Mutations in a minibinder against an Enterococcus phosphatase-domain protein

The target is the tyrosine specific protein phosphatases domain-containing protein from Enterococcus.

Target sequence: MGEELAVQHAENMRELGGYQTKDGRTVAKQKLVRSATINLLNEEDKAYLADYGIRTVVDFRSPSEREDQPDQPIPTAENIALPIFPVKEKEVSASPYEVMMKMQQGYSAHDQMLEVYRNFVTMPHIHKQYNQFFEILLKNEQPEKSVLFHCTAGKDRTGFGAAMMLSALGVDQETIFADYLKTNRFLEKKIEEIKQQAKAAGVSEEMMYGIDDMMKAKSEYLQTSYQLIAEHYGDMAGYLKDGIGLGKQDIKDLQQLYLV

Starting binder sequence: KKFSKAQRKLKDIALVFFKVFDEFPGGLGSLTKEELAEILKALAEMMKKDSDDEDLNYEFDPDDEDDEDLLDDVWEDVEEMKEKRRKR

Here is the predicted structure of the unmutated complex.
Amino acid sequence: MGEELAVQHAENMRELGGYQTKDGRTVAKQKLVRSATINLLNEEDKAYLADYGIRTVVDFRSPSEREDQPDQPIPTAENIALPIFPVKEKEVSASPYEVMMKMQQGYSAHDQMLEVYRNFVTMPHIHKQYNQFFEILLKNEQPEKSVLFHCTAGKDRTGFGAAMMLSALGVDQETIFADYLKTNRFLEKKIEEIKQQAKAAGVSEEMMYGIDDMMKAKSEYLQTSYQLIAEHYGDMAGYLKDGIGLGKQDIKDLQQLYLV
Amino acid sequence: KKFSKAQRKLKDIALVFFKVFDEFPGGLGSLTKEELAEILKALAEMMKKDSDDEDLNYEFDPDDEDDEDLLDDVWEDVEEMKEKRRKR
């Protein structure tokens, strides 16, 4: 369940197939794949993913992220840019400058991450973008076609998208949180490499905590989203209906397409 | 190009800071040299607060000739980080 794909030049790339639903069904394999950025795929990786059935790539990254690390094309796959965060003259979120200036205002990296997860629930623009993601999933009617969706680390925008989709399919919350936290296992080596470089450079203990807060998935991040969902919408089903805009028939259609 | 102990430490800290963003949302693509100067100033203040070492009692000033050289050096490394991701 949640198995990593045999790709050598992408991180955090894994199946959502195999999770059980509360009604005893199972999420279909080779239909939903989540990932970090795919800017480093080589030709062998691309052939593997084409053979795996990837026919749609949904890229949640901002225009500046896409410019910095352009996706490698997968043969036979449509690449769809669907930036989750609002696009402004400058990027609104996590630029090095904006993170630093907020830290100088007393707004820790941890606080900034909590705000990202609050924004997932409260920002109408983000609701519109995730509605479009679900429209793409609903249009994926062929049983042998997979949707790959990703952001930069495959953690936050991708992790929230995965949580919503698994909930729509009827996967329980404990399993959803366990899937969300699996990112830490797949990013462990990269995180430790950066922390060792930080230690060697002599960064402060405060900066070491900040690195940890920014690079890891933490249950309190996703829990912040769930708490606001409960407060504003009653539960995730209410949020999917009234926030994201998925009707009962949309949920039934998703379940018909993605469950076995 | 000979940098002081404080300048070399500031550069090392800055490069780790930017390496986090090479793996994180936002990336380095929108960063300007003016913004880099403000970041270096902020990092120098943090370095000063964390150390009892008088050699690290240092304020970054982008108008100072030696600190302008440091800024240019760090900026070149940031541009190299961006190019490596595009080429590899």

All structures and binding outcomes here are a model's in silico predictions, not measurements.

The first candidate carries E23D, in helix 1 of the binder, where Glu23 rests against target Lys190 and forms a salt bridge with it. With this mutation, the complex is predicted to be about as stable as before. Asp23 loses the packing but keeps the salt bridge, which suggests that either acid can serve. The starting design remains the parent sequence, the one on which further mutations are made.

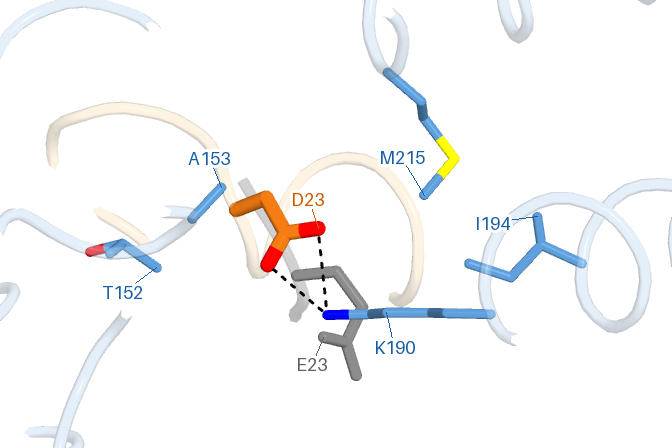
E23D near target Thr152, Ala153, Lys190, Ile194 and Met215, with the old side chain in gray, the new one in orange and target residues in blue. These views use one predicted model apiece and draw its polar contacts as dashes; a bond that most other predictions lack is treated as absent in the text.

Q7R changes a helix 1 glutamine that has no lasting contact with the target. After the mutation, the binder is expected to hold on about as tightly as the parent sequence does. Arg7 finds no steady partner either, so its charge probably has little to act on. The mutation is not kept.

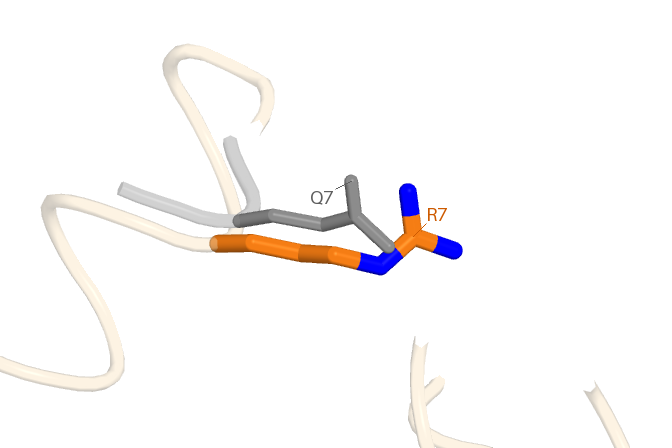
Q7R, with no target residue close enough to be drawn.

L28F/I39L alters binder Leu28, a loop residue with a backbone hydrogen bond to target Asp68, and Ile39, which lies in helix 2 against target Pro96, Tyr97 and Met100. Swapped into the parent sequence, the pair impairs predicted binding. Phe28 only grazes target Asp68 and Pro96, without the hydrogen bond, while Leu39 meets the same residues as isoleucine did. This candidate alone cannot show which mutation is responsible, and both are dropped.

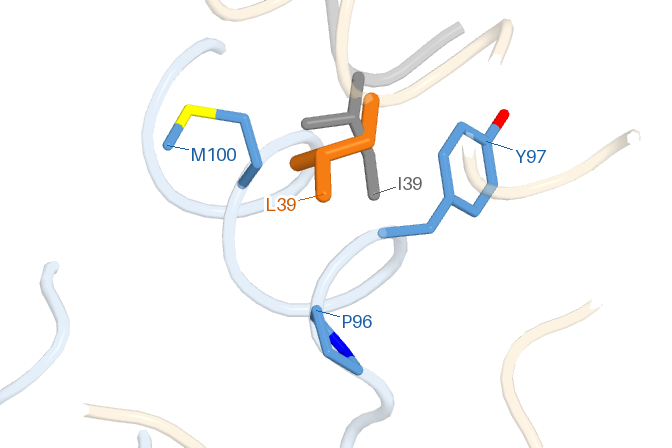
I39L with target Pro96, Tyr97 and Met100.

L28F now comes alone, again replacing the leucine whose backbone bonds to target Asp68. Against the parent sequence, this candidate ties on predicted affinity and is set aside. Phe28 again gives up the bond for glancing contact with target Asp68 and Pro96. The earlier loss therefore points to I39L, alone or in combination with L28F. Isoleucine's branching may fit the target better, though the contacts show no difference.

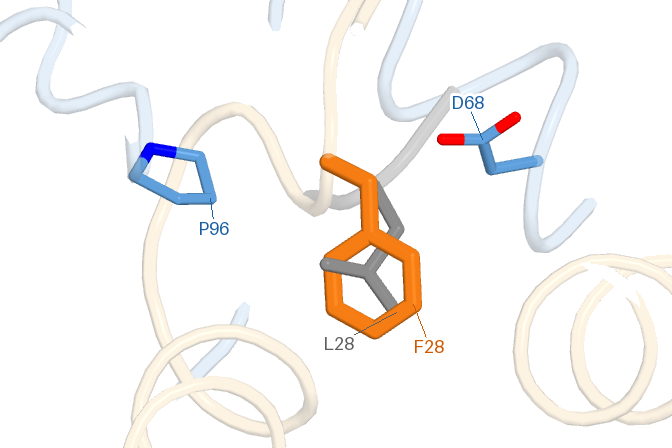
L28F with target Asp68 and Pro96.

Next under evaluation is G29M, at a loop glycine that also makes a backbone hydrogen bond to target Asp68. The result is modelled as a looser binder than the parent sequence and is discarded. Met29 leans on Asp68 in place of that bond, and binder Arg86 loses its hydrogen bond to the backbone of target Glu67. A long, flexible, nonpolar side chain may be a poor match for this acidic patch.

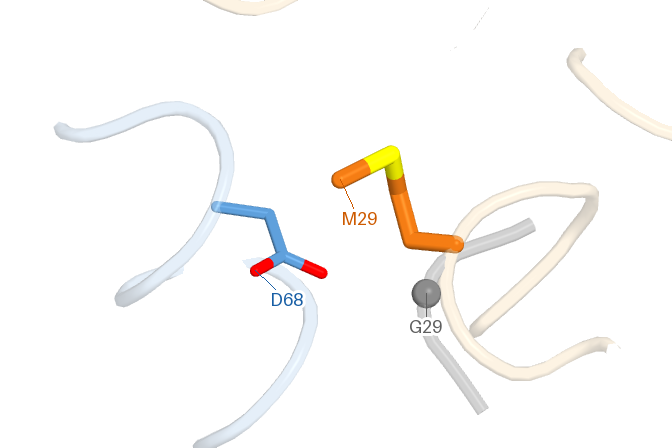
G29M with target Asp68.

P25G replaces the loop proline just after helix 1, which sits against target Arg157. Set against the parent sequence, its computed binding is superior. Gly25 only brushes target Glu65, Thr152 and Arg157, but neighboring binder Phe24 gains contact with target Ile191. Removing the proline ring plausibly frees the backbone and lets Phe24 settle onto nonpolar surface. This candidate becomes the parent sequence.

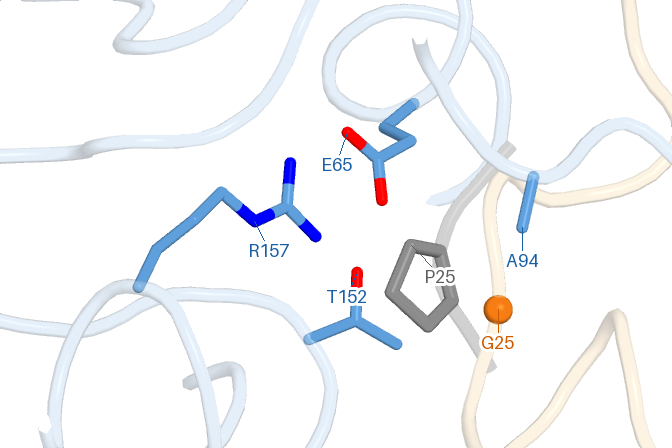
P25G with target Glu65, Ala94, Thr152 and Arg157.

A42H enlarges a helix 2 alanine that touches target Met100 and Gln104. If the binder takes on this mutation, the complex is expected to stay about as stable. His42 keeps both contacts, reaches target Met101 and hydrogen-bonds to Gln104, while binder Asp50 loses its hydrogen bond to target Ser204. The gains and the loss may offset each other, and the parent sequence stands.

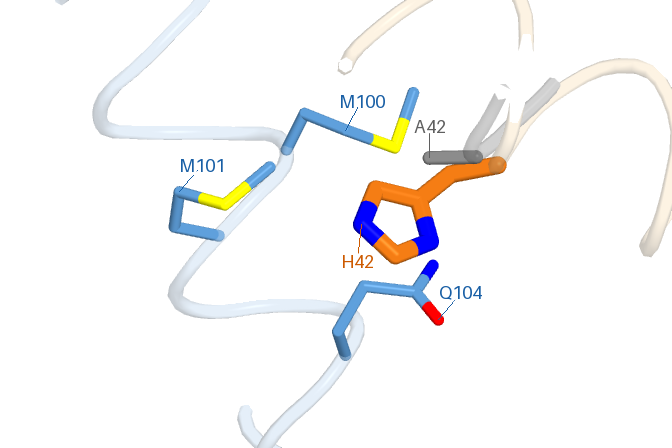
A42H with target Met100, Met101 and Gln104.

R88F changes the binder's C-terminal arginine, which lies against target Leu40. After the mutation, the modelled grip on the target is about that of the parent sequence. Phe88 makes no persistent contact, so the touch on Leu40 probably contributes little. Arg88 stays.

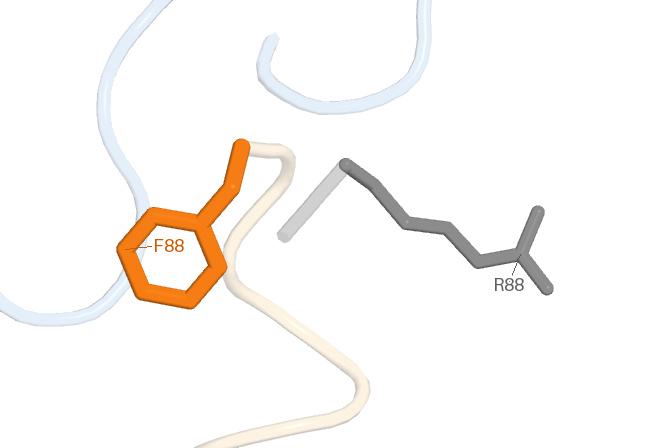
R88F, with the old binder laid onto the new pose and no target residue near enough to be drawn.

S30K replaces a loop serine that touches target Lys90 and makes a backbone hydrogen bond to it. Placed in the parent sequence, it leaves predicted binding essentially unaltered and is not adopted. Lys30 lies against target Ser64 instead, and the salt bridge between binder Glu35 and target Lys90 disappears. The links to Lys90 thus appear dispensable.

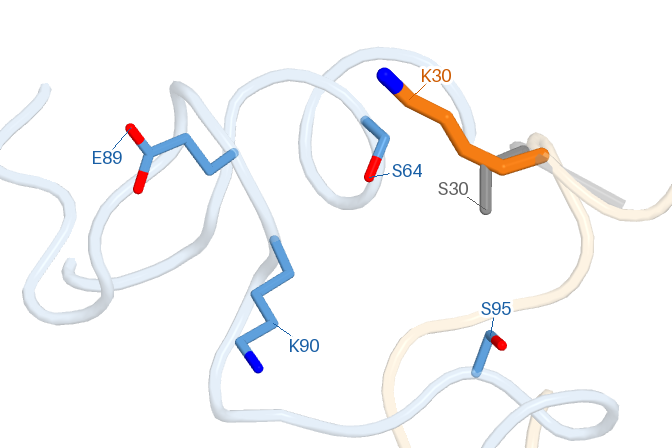
S30K with target Ser64, Glu89, Lys90 and Ser95.

F17L/G25A changes Phe17 in helix 1, which contacts target Pro96 and Met100, and loop Gly25, which skims target Glu65, Thr152 and Arg157. The candidate draws level with the parent sequence on computed affinity. Leu17 moves to target Met207 and Ile211, apparently trading one nonpolar patch for another. Ala25 makes only faint contacts, consistent with the absence of proline mattering more than glycine itself. Neither mutation is kept.

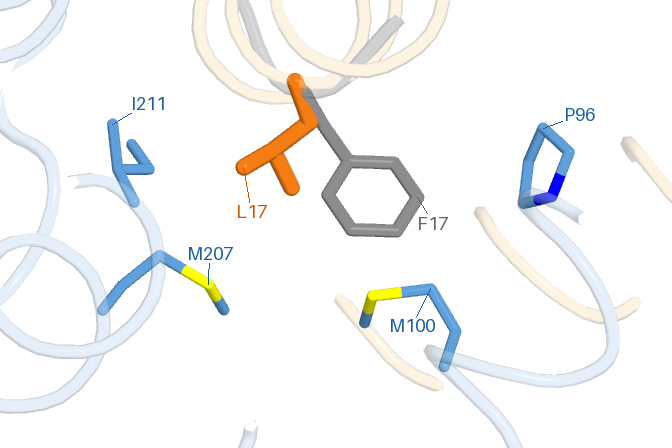
F17L with target Pro96, Met100, Met207 and Ile211.

The next mutation evaluated is K9E, reversing the charge of a helix 1 lysine that rests on target Gly202. The resulting binder is predicted to be about as tight as the parent sequence, which is retained. Glu9 hardly reaches target Ala201. This stretch of the target is uncharged, which may explain its indifference.

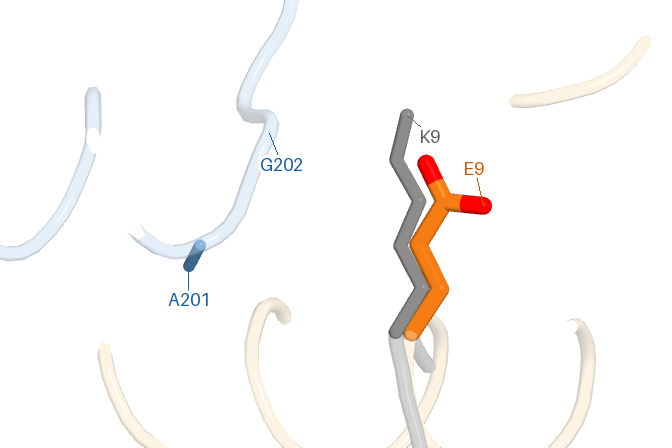
K9E with target Ala201 and Gly202.

T32S/R86S alters two binder loop residues: Thr32 has no regular target partner, and Arg86 shares a backbone-to-backbone hydrogen bond with target Asp68. Compared with the parent sequence, modelled binding is indistinguishable. Ser32 remains unengaged and Ser86 only just meets Asp68, suggesting that this bond from the binder's tail adds little. The pair is not carried forward.

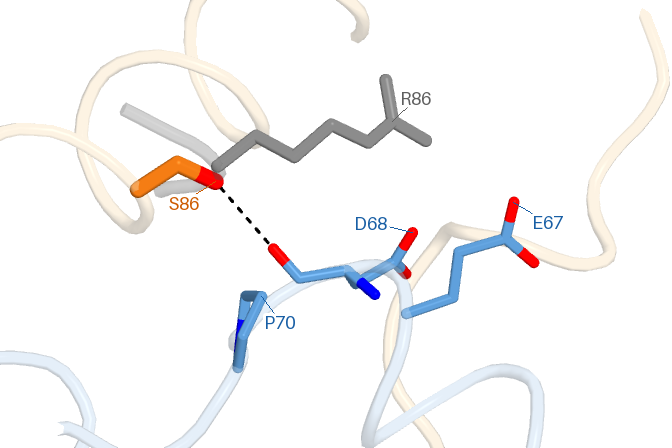
R86S with target Glu67, Asp68 and Pro70.

G26D puts an acid at a loop glycine in light contact with target Ser64, Glu65 and Ala94. With it, the complex is computed to be about as stable as before. Asp26 fits against target Glu65, Ser93, Ala94 and Ser95 and hydrogen-bonds to the backbone of the last two. Repulsion from the nearby Glu65 carboxylate may cancel that benefit. Gly26 stays.

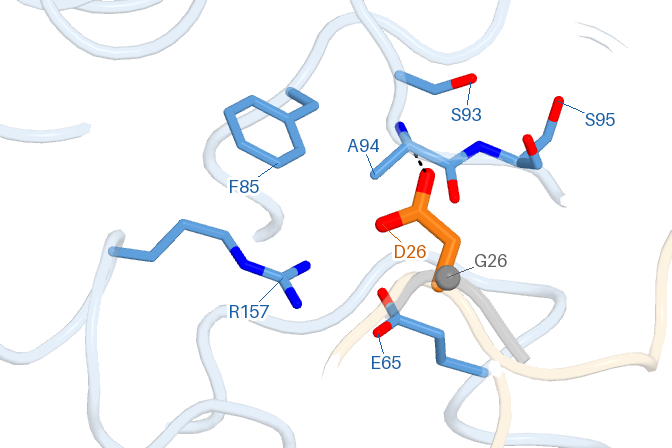
G26D with target Glu65, Phe85, Ser93, Ala94, Ser95 and Arg157.

G29P returns to the binder glycine whose backbone bonds to target Asp68. After this mutation, the binder is predicted to hold about as firmly as the parent sequence, which is kept. Pro29 has no amide hydrogen to donate, and it nestles against target Ser64 and Asp68 without the bond. Losing that bond is therefore unlikely to be the whole explanation for G29M. A compact ring may fit where methionine does not, although the parent sequence has since acquired P25G.

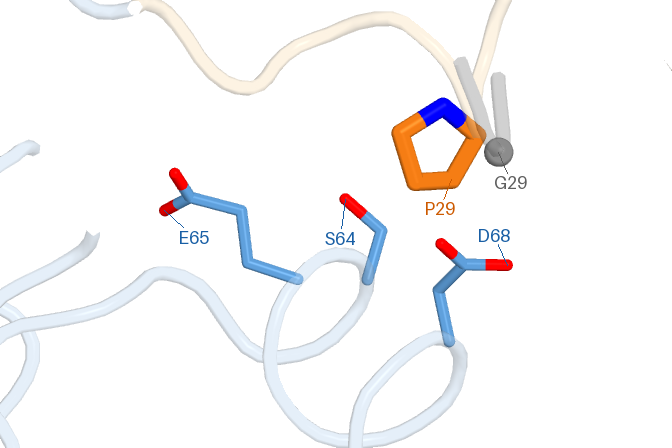
G29P with target Ser64, Glu65 and Asp68.

F21R/F24L replaces two aromatic residues in helix 1. Phe21 contacts target Ala94, Ser95, Pro96, Val99 and Met214, while Phe24 contacts target Leu187, Lys190, Ile191, Ile194 and Met215. Introduced into the parent sequence, the pair severely impairs predicted binding and is rejected. Arg21 retains only Pro96, and Leu24 shifts to target Pro96, Met214 and Met215. Placing a charge on largely nonpolar surface and removing the Phe24 ring could both be costly, but their effects cannot be separated. New hydrogen bonds from binder Lys19 to target Gln197 and from binder Asp22 to target Gln69 evidently do not compensate.

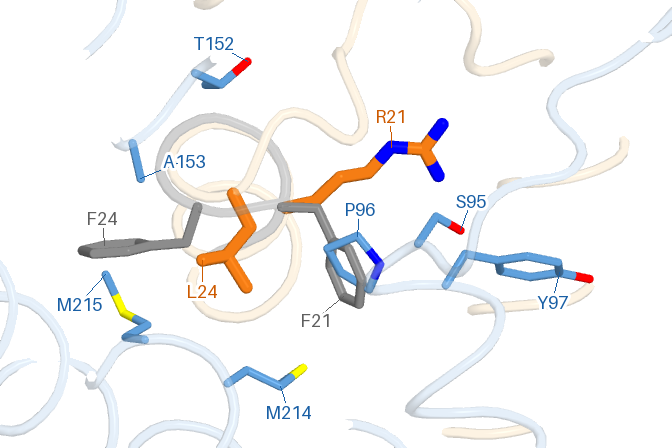
F21R/F24L with target Ser95, Pro96, Tyr97, Thr152, Ala153, Met214 and Met215.

F21M/D22L changes the same Phe21, seated on target Ala94, Ser95, Pro96, Val99 and Met214, along with binder Asp22, whose backbone hydrogen-bonds to target Gln69. Against the parent sequence, this candidate wins on predicted affinity. Met21 keeps Pro96 and Val99, and binder Phe17 now reaches Val99 too. Leu22 preserves the backbone bond and adds packing against target Asp68 and Gln69. Methionine may conserve enough nonpolar contact while leucine removes a negative charge near Asp68, though neither mutation is tested alone. Both join P25G in the parent sequence.

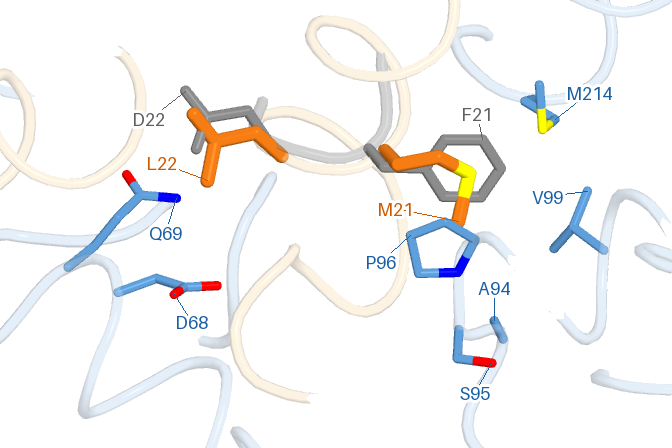
F21M/D22L with target Asp68, Gln69, Ala94, Ser95, Pro96, Val99 and Met214.

R85A is evaluated in helix 3. Binder Arg85 makes a backbone hydrogen bond to target Asn39, touches and hydrogen-bonds to target Gln69, and lies near the like charge of target Lys190. The result is expected to be as tight a binder as the parent sequence. Ala85 keeps the Asn39 bond and the Gln69 packing, so relief from repulsion may balance the lost hydrogen bond to Gln69. The mutation is not kept.

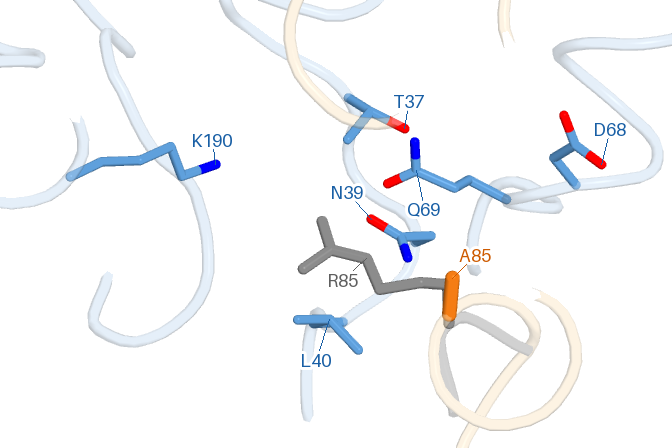
R85A with target Thr37, Asn39, Leu40, Asp68, Gln69 and Lys190.

The best design overall is F21M/D22L/P25G. It is predicted to bind far better than the starting design, and its interface is modelled with confidence.

Final binder sequence: KKFSKAQRKLKDIALVFFKVMLEFGGGLGSLTKEELAEILKALAEMMKKDSDDEDLNYEFDPDDEDDEDLLDDVWEDVEEMKEKRRKR

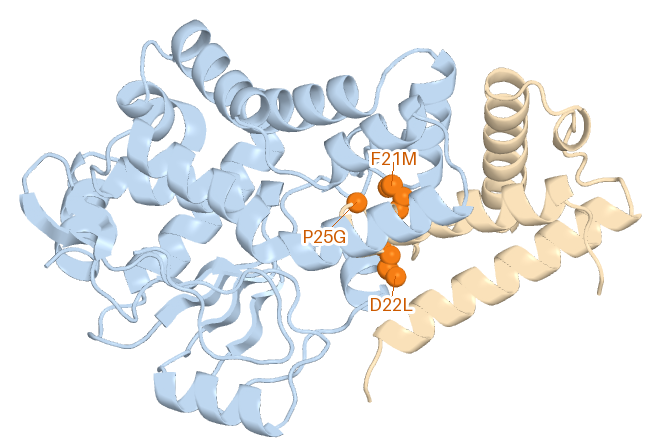
The whole final complex, with the target in pale blue, the binder in pale orange and the F21M/D22L/P25G side chains as orange spheres.

The predictions favor a binder that presents a broad nonpolar face on helix 1. Binder Phe17, Phe18 and Met21 cover the patch around target Pro96, while Ile13, Val16, Val20 and Phe24 follow the target surface that includes Ile191, Ile194, Ala198, Met207, Ile211 and Met215. Leucine at 17 and methionine at 21 are each accommodated within a paired change, whereas arginine at 21 together with leucine at 24 is the combination most to avoid. On helix 2, binder Ile39 lies against target Pro96, Tyr97 and Met100, and isoleucine looks safer there than leucine.

Around that face, the predictions favor leucine at binder position 22 alongside Met21, and a small residue in place of proline at 25. Either acid at 23 pairs with target Lys190. Position 29, beside target Asp68, accepts glycine or proline, and methionine is best avoided. The mutations tried at binder positions 7, 9, 30, 32, 85, 86 and 88 leave predicted binding about the same, as do those adding hydrogen bonds at 26 and 42. Nonpolar fit and the shape of the loop after helix 1 appear to matter more to this target than extra polar contacts.